# Fitting a helical minibinder to an aminoglycoside phosphotransferase domain

The chemical problem at this site was to cover an oily helical surface, rich in leucine and tryptophan, while accommodating the charged residues around it. The target was a bacterial aminoglycoside phosphotransferase domain-containing protein, and the binder had 72 residues. Nothing here was measured: all structures and effects are predictions.

Target sequence: MQEIQLKGGRTTFGVVRIGNKLYRPHKQESNFANSVLKFLETQNFPYSQKYLGRDEKGRDMFEFIDGSVPIEIGDTTPSQLNDFMQIIKQMHDLTEKISPQGKVICHNDLSPCNTVFRNNHPVGIIDWDSAAYGERWEDLTYILWL

Starting binder: QDERYKKLFEILREIVYNVAKNNEEGAKEAAKEYAKHVFAAKGKDPNDEDFIKEFAKKFKKLAKELMDIIIQ

Co-folded model of the target and the binder:
């Protein structure tokens, strides 16, 4: 199967695609993010990467999300933004129960370049390495940054 | 250059924080400060009071609308 180097992410050095899987070098700081992705899968949250564990080389494996990633700021329509905000609310609501009181899990890097679109609708959020406990408003800062 | 982006992000965070805490006056003032920095970065007059106020008002309104979605 052909190994394809991926470029275009802000910090995605060393990421390769093989078939329908994405591989990236493992980092200790990714352990929390990977546990969040596993939790979201148990909740049937459909808009996150599916974390598949480690391969024989110790890389983190994810299911590849087919679609397009907007690169430029301002490519998002009002309807797409509203859909995106509803997805973020759902993720915050689900993670509240596993978070300290008054907290949720924030992605902390929400931007068009970390959102995969299909047919002009958001279908997945990628690059969860900045995930941490926080208040709901903190994720909005990143959305408005763009 | 890094310090300019860090400053802009911190001001933006202040807007969002004040909107989240229903501090209308704090959000208004932070939005005006943000508008001045954005306007200066684009080579426009950061003391154009009418334009600064209009930009800040629209930006604060957007932040509030998005906040209402995620906080209820």
């Amino acid at each position: 199967m052909q190994e394809i180097q991926l470029k275009g992410g802000r910090t995605t050095f060393g990421v390769v695609r093989i078939g329908n899987k994405l591989y990236r070098p493992h980092k200790q700081e990714s352990n929390f993010a990977n546990s969040v992705l596993k939790f979201l899968e148990t909740q049937n949250f459909p808009y996150s990467q599916k974390y598949l564990g480690r391969d024989e080389k110790g890389r983190d494996m994810f299911e590849f999300i087919d679609g397009s990633v907007p690169i430029e700021i301002g490519d998002t329509t009002p309807s797409q933004l509203n859909d995106f905000m509803q997805i973020i609310k759902q993720m915050h609501d689900l993670t509240e129960k596993i978070s300290p009181q008054g907290k949720v899990i924030c992605h902390n890097d929400l931007s068009p370049c970390n959102t995969v679109f299909r047919n002009n609708h958001p279908v997945g959020i990628i690059d969860w390495d900045s995930a941490a406990y926080g208040e709901r408003w903190e994720d909005l800062t990143y959305i408005l940054w763009l | 250059q890094d310090e300019r982006y860090k400053k802009l992000f911190e001001i933006l965070r202040e807007i969002v924080y004040n909107v989240a805490k229903n501090n209308e006056e704090g959000a208004k003032e932070a939005a005006k400060e943000y508008a001045k920095h954005v306007f200066a970065a684009k080579g426009k007059d950061p003391n154009d009071e009418d334009f600064i106020k209009e930009f800040a008002k629209k930006f604060k309104k957007l932040a509030k609308e998005l906040m209402d979605i995620i906080i209820q």

The binder's helix 1 lay along the target's Trp137, Thr141 and Trp145, while its helix 3 covered the target's Met85, Leu140 and Leu144. Below, mutated residues belong to the binder and their contact partners to the target. The parent sequence means the best design up to that point.

## 1. Leu8 to Tyr, Arg13 to His, Ile69 to Thr

In helix 1, Leu8 touched Trp145, and Arg13 lay on Trp137 and Thr141 while forming a salt bridge with Glu138. Ile69, in helix 3, touched Met85. This mutant's predicted binding was far weaker than that of the parent sequence.

No reliable complex emerged. Losing the salt bridge or putting a polar threonine against methionine could have hurt, but the mutations could not be separated.

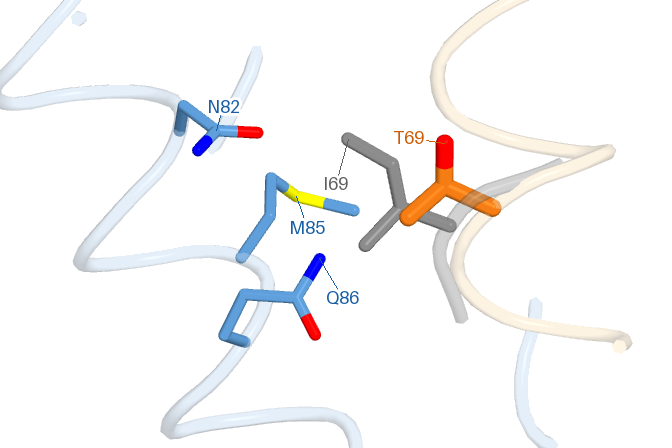
Ile69 to Thr near the target's Asn82, Met85 and Gln86, with the old side chain gray, the new one orange and target residues blue. Each close-up shows one of several predicted models, with close polar atoms joined by dashes; the discussion ignores those that don't recur across predictions.

## 2. Leu66 to Val

Leu66, in helix 3, nestled against Leu81, Met85 and Leu140. According to the prediction, valine made the binder much worse at holding the target.

The mutant could not be placed with confidence. Valine is shorter and less suited to helices, so it probably failed to fill this hydrophobic patch.

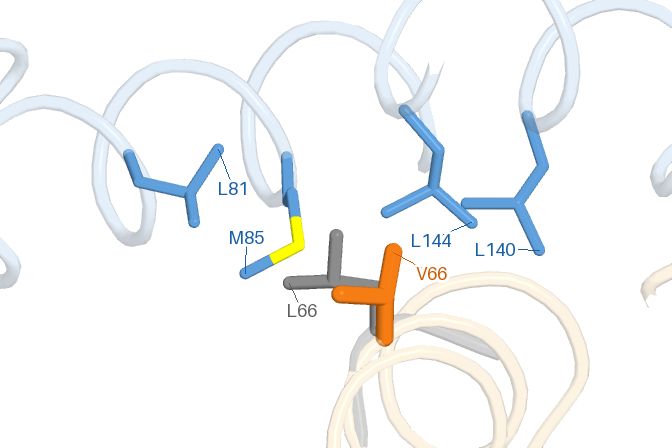
Leu66 to Val with the target's Leu81, Met85, Leu140 and Leu144.

## 3. Leu12 to Phe, Arg13 to Leu

Leu12, in helix 1, contacted Thr141, Leu144 and Trp145, and its neighbor Arg13 paired with Glu138. Together, the mutations were expected to lower affinity sharply.

The binding geometry became uncertain. A rigid ring may have crowded position 12, and leucine cannot form a salt bridge, but either mutation could have been responsible.

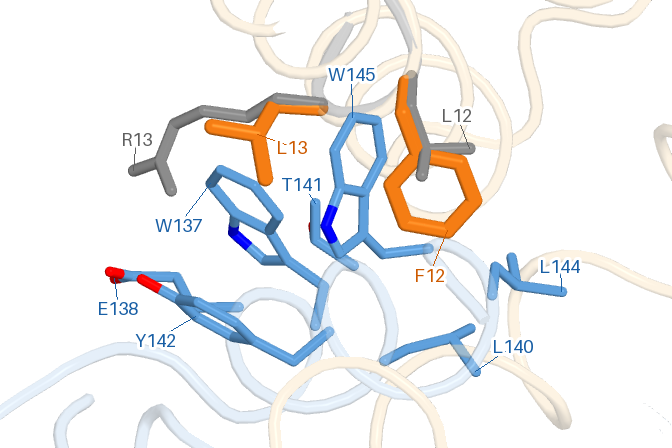
Leu12 to Phe and Arg13 to Leu, overlaid on the parent's pose near the target's Glu138, Thr141, Leu144 and Trp145.

## 4. Val16 to Gln, Ile69 to Tyr, Gln72 to His

Val16, in helix 1, sat against Trp137, Leu140 and Thr141. Ile69 touched Met85, and the terminal Gln72 grazed Lys89. Against the target, this mutant was predicted to perform far worse than the parent sequence.

It had no dependable binding mode. A longer, polar glutamine in hydrophobic surroundings was a plausible cause, though it was not tested alone.

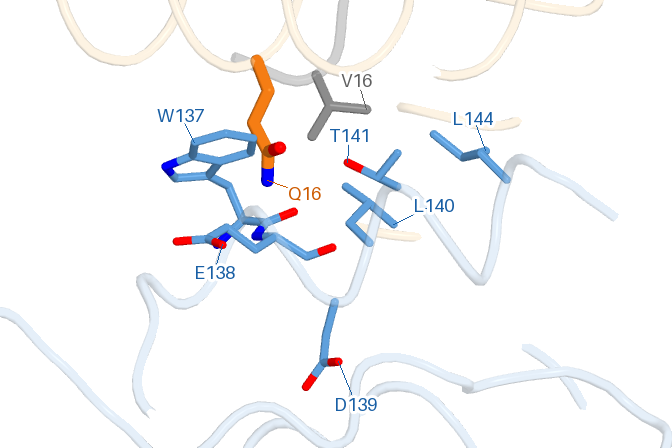
Val16 to Gln, overlaid on the parent's pose near the target's Trp137, Leu140 and Thr141.

## 5. Leu12 to Arg

Leu12 offered only hydrocarbon contact to Thr141, Leu144 and Trp145. In the modelled complex, the arginine mutant was predicted to bind far more favorably, and it became the parent sequence.

Arg12 still lay against Leu144 and Trp145, and it hydrogen-bonded to the backbone of Thr141. Its flexible stem probably stood in for leucine while its tip satisfied a backbone carbonyl. The gain came even though Leu8 and Phe9 lost contact with Trp145, and Val16 with Thr141.

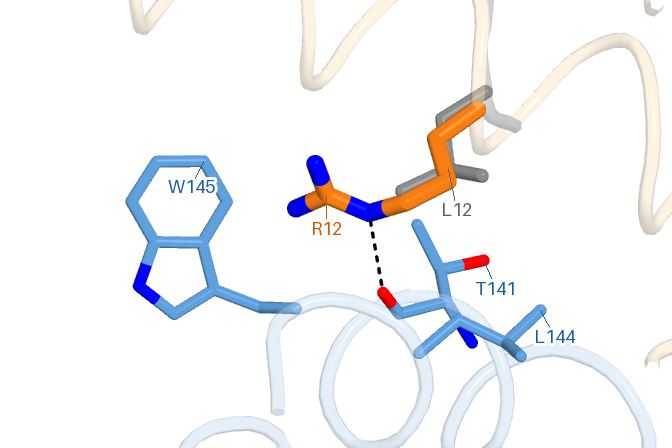
Leu12 to Arg with the target's Thr141, Leu144 and Trp145.

## 6. Phe51 to Ala, Leu62 to Lys, Ile70 to Leu

All of these sat in helix 3. Phe51 had no lasting target contact, Leu62 touched Leu144, and Ile70 touched Met85 and made a backbone hydrogen bond to Arg136. Predicted binding was stronger than the parent's, and all three mutations were carried forward.

Ala51 stayed off the interface, and Lys62 still touched Leu144. Leu70 kept the old interactions and also reached Ile88, Lys89 and His92. That wider fit was the most visible explanation, but no mutant isolated it.

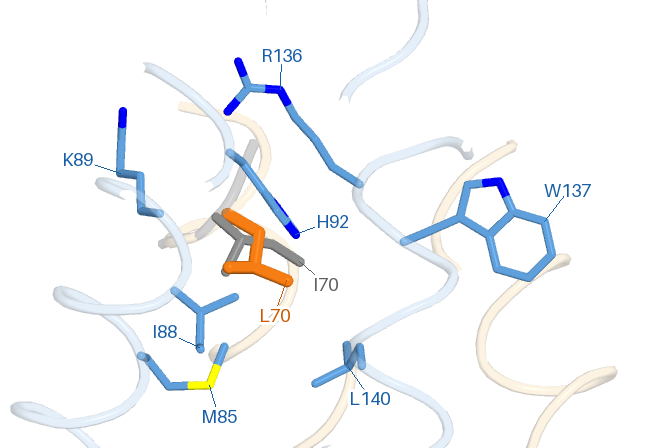
Ile70 to Leu with the target's Met85, Ile88, Lys89, His92 and Arg136.

## 7. Lys60 to Tyr

Lys60, in helix 3, had no regular partner on the target. By the prediction, tyrosine left the binder about as good at holding it, and the parent sequence stayed.

Tyr60 found no partner either, which probably explained the indifference.

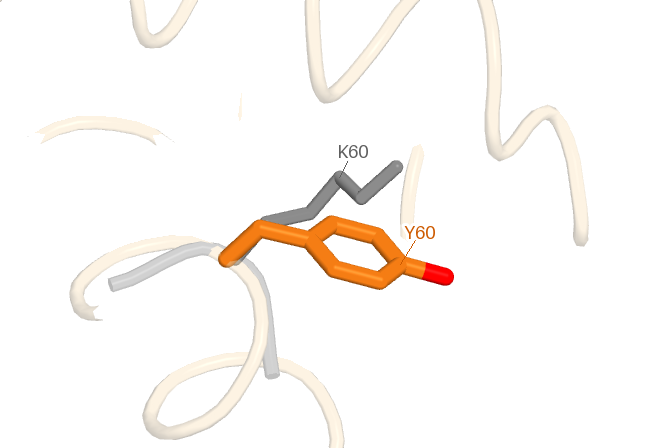
Lys60 to Tyr, with no target residue close enough to draw.

## 8. Arg13 to Leu, Tyr34 to Leu, Gln72 to Glu

Arg13 lay on Trp137 and Thr141 and paired with Glu138. Tyr34, in helix 2, brushed Leu146, as Gln72 did Lys89. The combination was expected to lower affinity and was dropped.

Leu13 kept the packing but lost the salt bridge, and the binder's Arg12 stopped packing against Leu144. Leu34 settled against Leu146, while Glu72 still only skimmed Lys89. The missing charge pair was a likely cause, though not an isolated one.

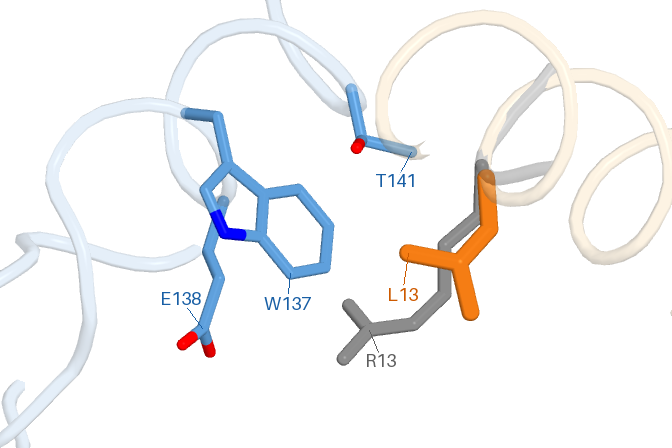
Arg13 to Leu with the target's Trp137, Glu138 and Thr141.

## 9. Ile69 to Phe

Ile69 rested on Met85 near the end of helix 3. The phenylalanine form was predicted to perform on a par with the parent sequence and was not kept.

The ring added Gln86 and Lys89 as partners, but Leu66 lost Leu81, and Leu70 lost Ile88 and His92. The gains and losses apparently canceled.

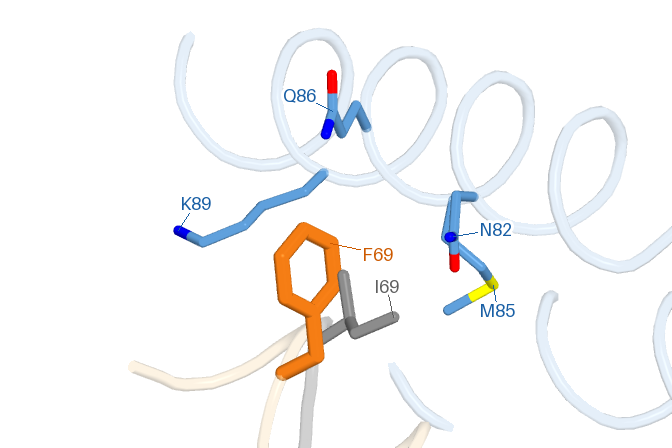
Ile69 to Phe with the target's Asn82, Met85, Gln86 and Lys89.

## 10. Tyr34 to Phe

Tyr34 made only glancing contact with Leu146. The mutant was computed to bind about as favorably as the parent sequence, so tyrosine stayed.

Phe34 had no persistent target contact, suggesting that neither the hydroxyl nor that light touch mattered much.

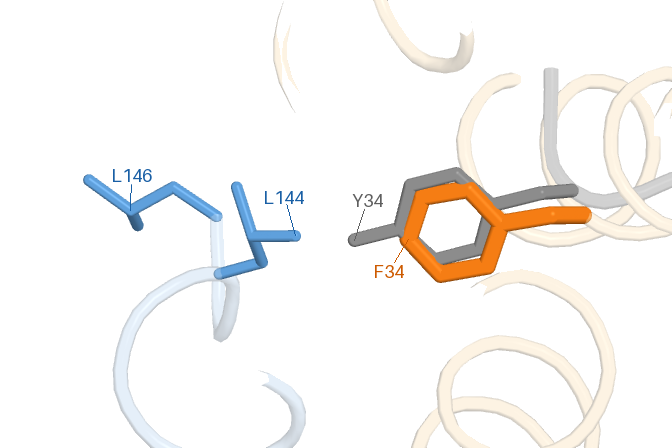
Tyr34 to Phe near the target's Leu144 and Leu146.

## 11. Arg12 to Tyr

In the current parent's model, Arg12 hydrogen-bonded to the backbone of Thr141 and Leu144 and lay against Leu144 and Trp145. The tyrosine mutant's predicted binding was weaker, and arginine was retained.

Tyr12 packed against Thr141, Leu144 and Trp145, with backbone hydrogen bonds to Leu144 and Trp145. Elsewhere, Phe9 traded Thr141 for Trp145, Val16 regained Thr141, and Gln72 closed on Lys89. Contact was thus plentiful, but the bond to Thr141 was gone. That bond, or a positive charge near the carbonyls at the end of the target's helix, may have been arginine's advantage over both tyrosine and leucine.

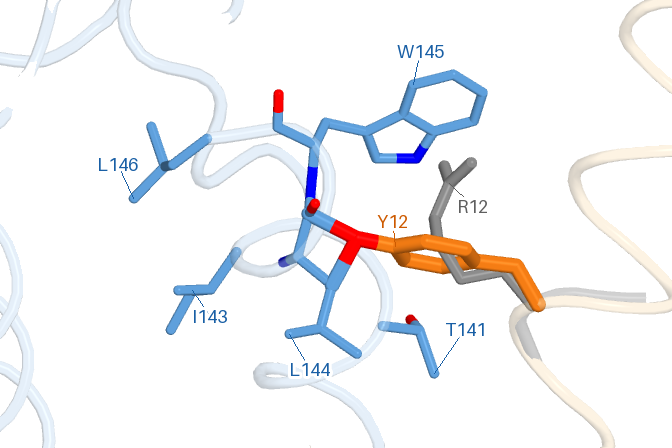
Arg12 to Tyr with the target's Thr141, Leu144 and Trp145.

## 12. Val16 to Ala, Gln72 to Ser

Val16 touched Trp137 and Leu140, while Gln72 hardly reached Lys89. According to the prediction, the pair made the binder better at holding the target, and both entered the parent sequence.

Ala16 touched only Leu140, Ser72 made a backbone hydrogen bond to Lys89, and the binder's Ala63 came against Leu144. A small, helix-favoring alanine may have let the surfaces settle closer, but the new hydrogen bond could equally have contributed.

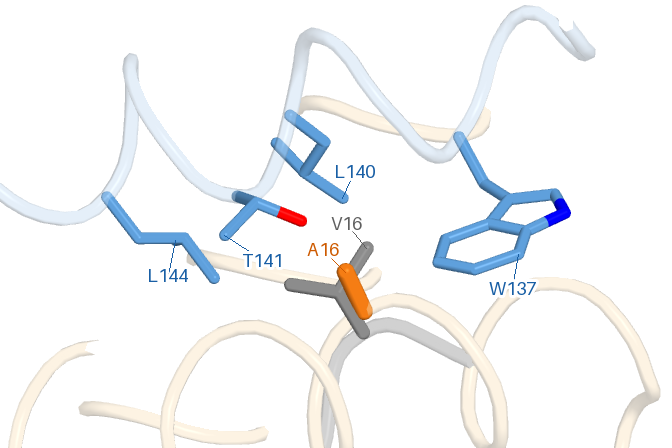
Val16 to Ala with the target's Trp137, Leu140, Thr141 and Leu144.

## 13. Tyr17 to Phe, Phe59 to Trp

Tyr17, in helix 1, lay on Trp137, and Phe59, in helix 3, lay on Leu144. These aromatic swaps were expected to reduce affinity and were discarded.

Both new rings kept the same partners, so the contacts did not explain the decline.

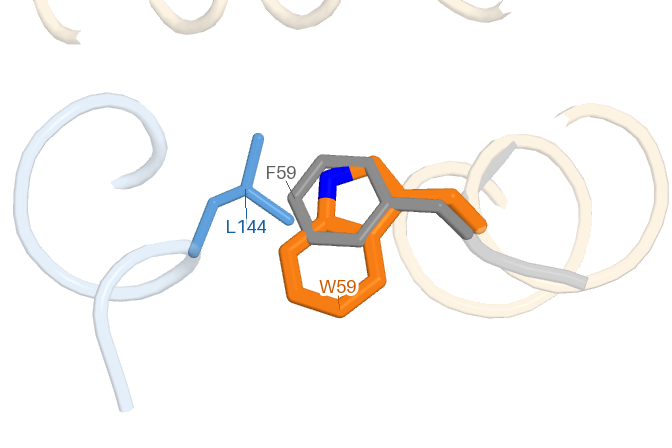
Phe59 to Trp beside the target's Leu144.

## 14. Phe9 to Ile, Ile69 to Leu

Phe9, in helix 1, covered Thr141 and Tyr142, and Ile69 touched Met85. This form was predicted to perform about as well as the parent sequence, which was left unchanged.

Ile9 kept only Tyr142, and Leu69 stayed on Met85. Leu70 lost its contact with Lys89 and its hydrogen bond to Arg136, with little apparent cost. Both mutated positions seemed to allow some variation in hydrophobic shape.

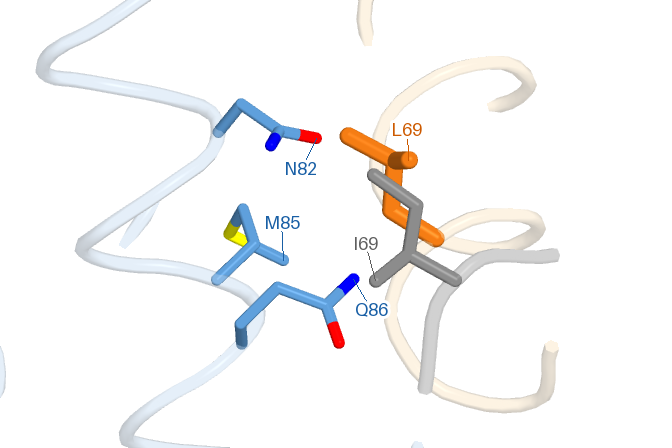
Ile69 to Leu with the target's Asn82, Met85 and Gln86.

## 15. Ala20 to Leu

Ala20, in helix 1, placed its methyl group against Trp137. In the modelled complex, the leucine mutant was predicted to bind less favorably than the parent sequence, and it was set aside.

Leu20 still touched Trp137. Ala16 gained contact with that ring and Leu70 with Leu140, but Leu70 lost His92 and Lys21 lost its salt bridge to Glu135. Such scattered changes suggested that the extra bulk shifted the binder's seating.

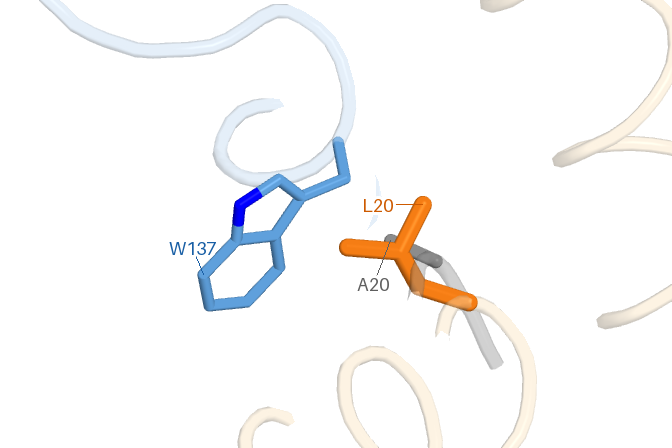
Ala20 to Leu beside the target's Trp137.

## 16. Lys21 to Glu

Lys21, in helix 1, formed a salt bridge with Glu135 on a target loop. Predicted binding of the glutamate mutant was on par with the parent's, and lysine stayed.

Glu21 put a like charge near Glu135 without an evident penalty. Water probably screened this pair, and the lost bridge was unlikely to be the main problem with Leu20.

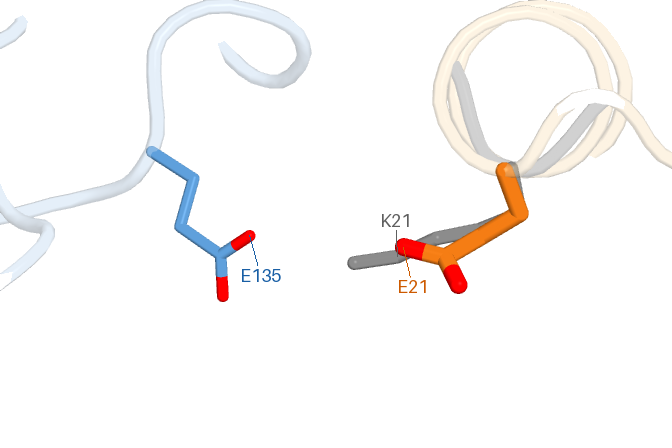
Lys21 to Glu near the target's Glu135.

## What this target wants from a binder

The best design came from mutant 12 and carried Leu12 to Arg, Val16 to Ala, Phe51 to Ala, Leu62 to Lys, Ile70 to Leu and Gln72 to Ser. It was predicted to bind far better than the starting binder, with a confidently modelled interface.

Final binder: QDERYKKLFEIRREIAYNVAKNNEEGAKEAAKEYAKHVFAAKGKDPNDEDAIKEFAKKFKKKAKELMDILIS

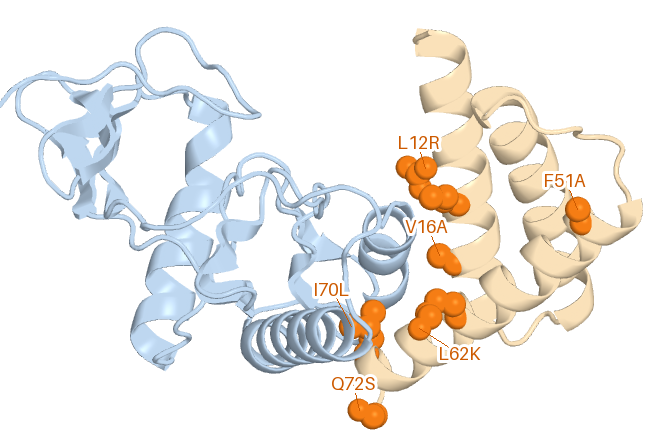
The final complex, with the target pale blue, the binder pale orange and side chains that differ from the start as orange spheres.

On the binder's helix 1, the predictions favored arginine at 12, lying against the target's Leu144 and Trp145 and bonding to the Thr141 backbone. They also favored a small side chain at 20, facing Trp137. Alanine at 16 and an Arg13 paired with the target's Glu138 looked preferable too, although both were judged only in combinations.

On helix 3, the predictions favored leucine at 66 for the target's Leu81, Met85 and Leu140. With less direct evidence, they supported leucine at 70 reaching toward Ile88 and His92, and serine at the terminus beside Lys89. Binder positions 9 and 69 accepted other hydrophobic residues, while the single changes at 21, 34 and 60 mattered little.

The clearest things to avoid were shortening Leu66, enlarging Ala20 and replacing Arg12 with tyrosine or the original leucine. Changing Tyr17 to Phe together with Phe59 to Trp was also disfavored. Overall, the predictions favored closely fitted hydrophobic side chains with well-placed polar groups, and extra bulk alone did not help.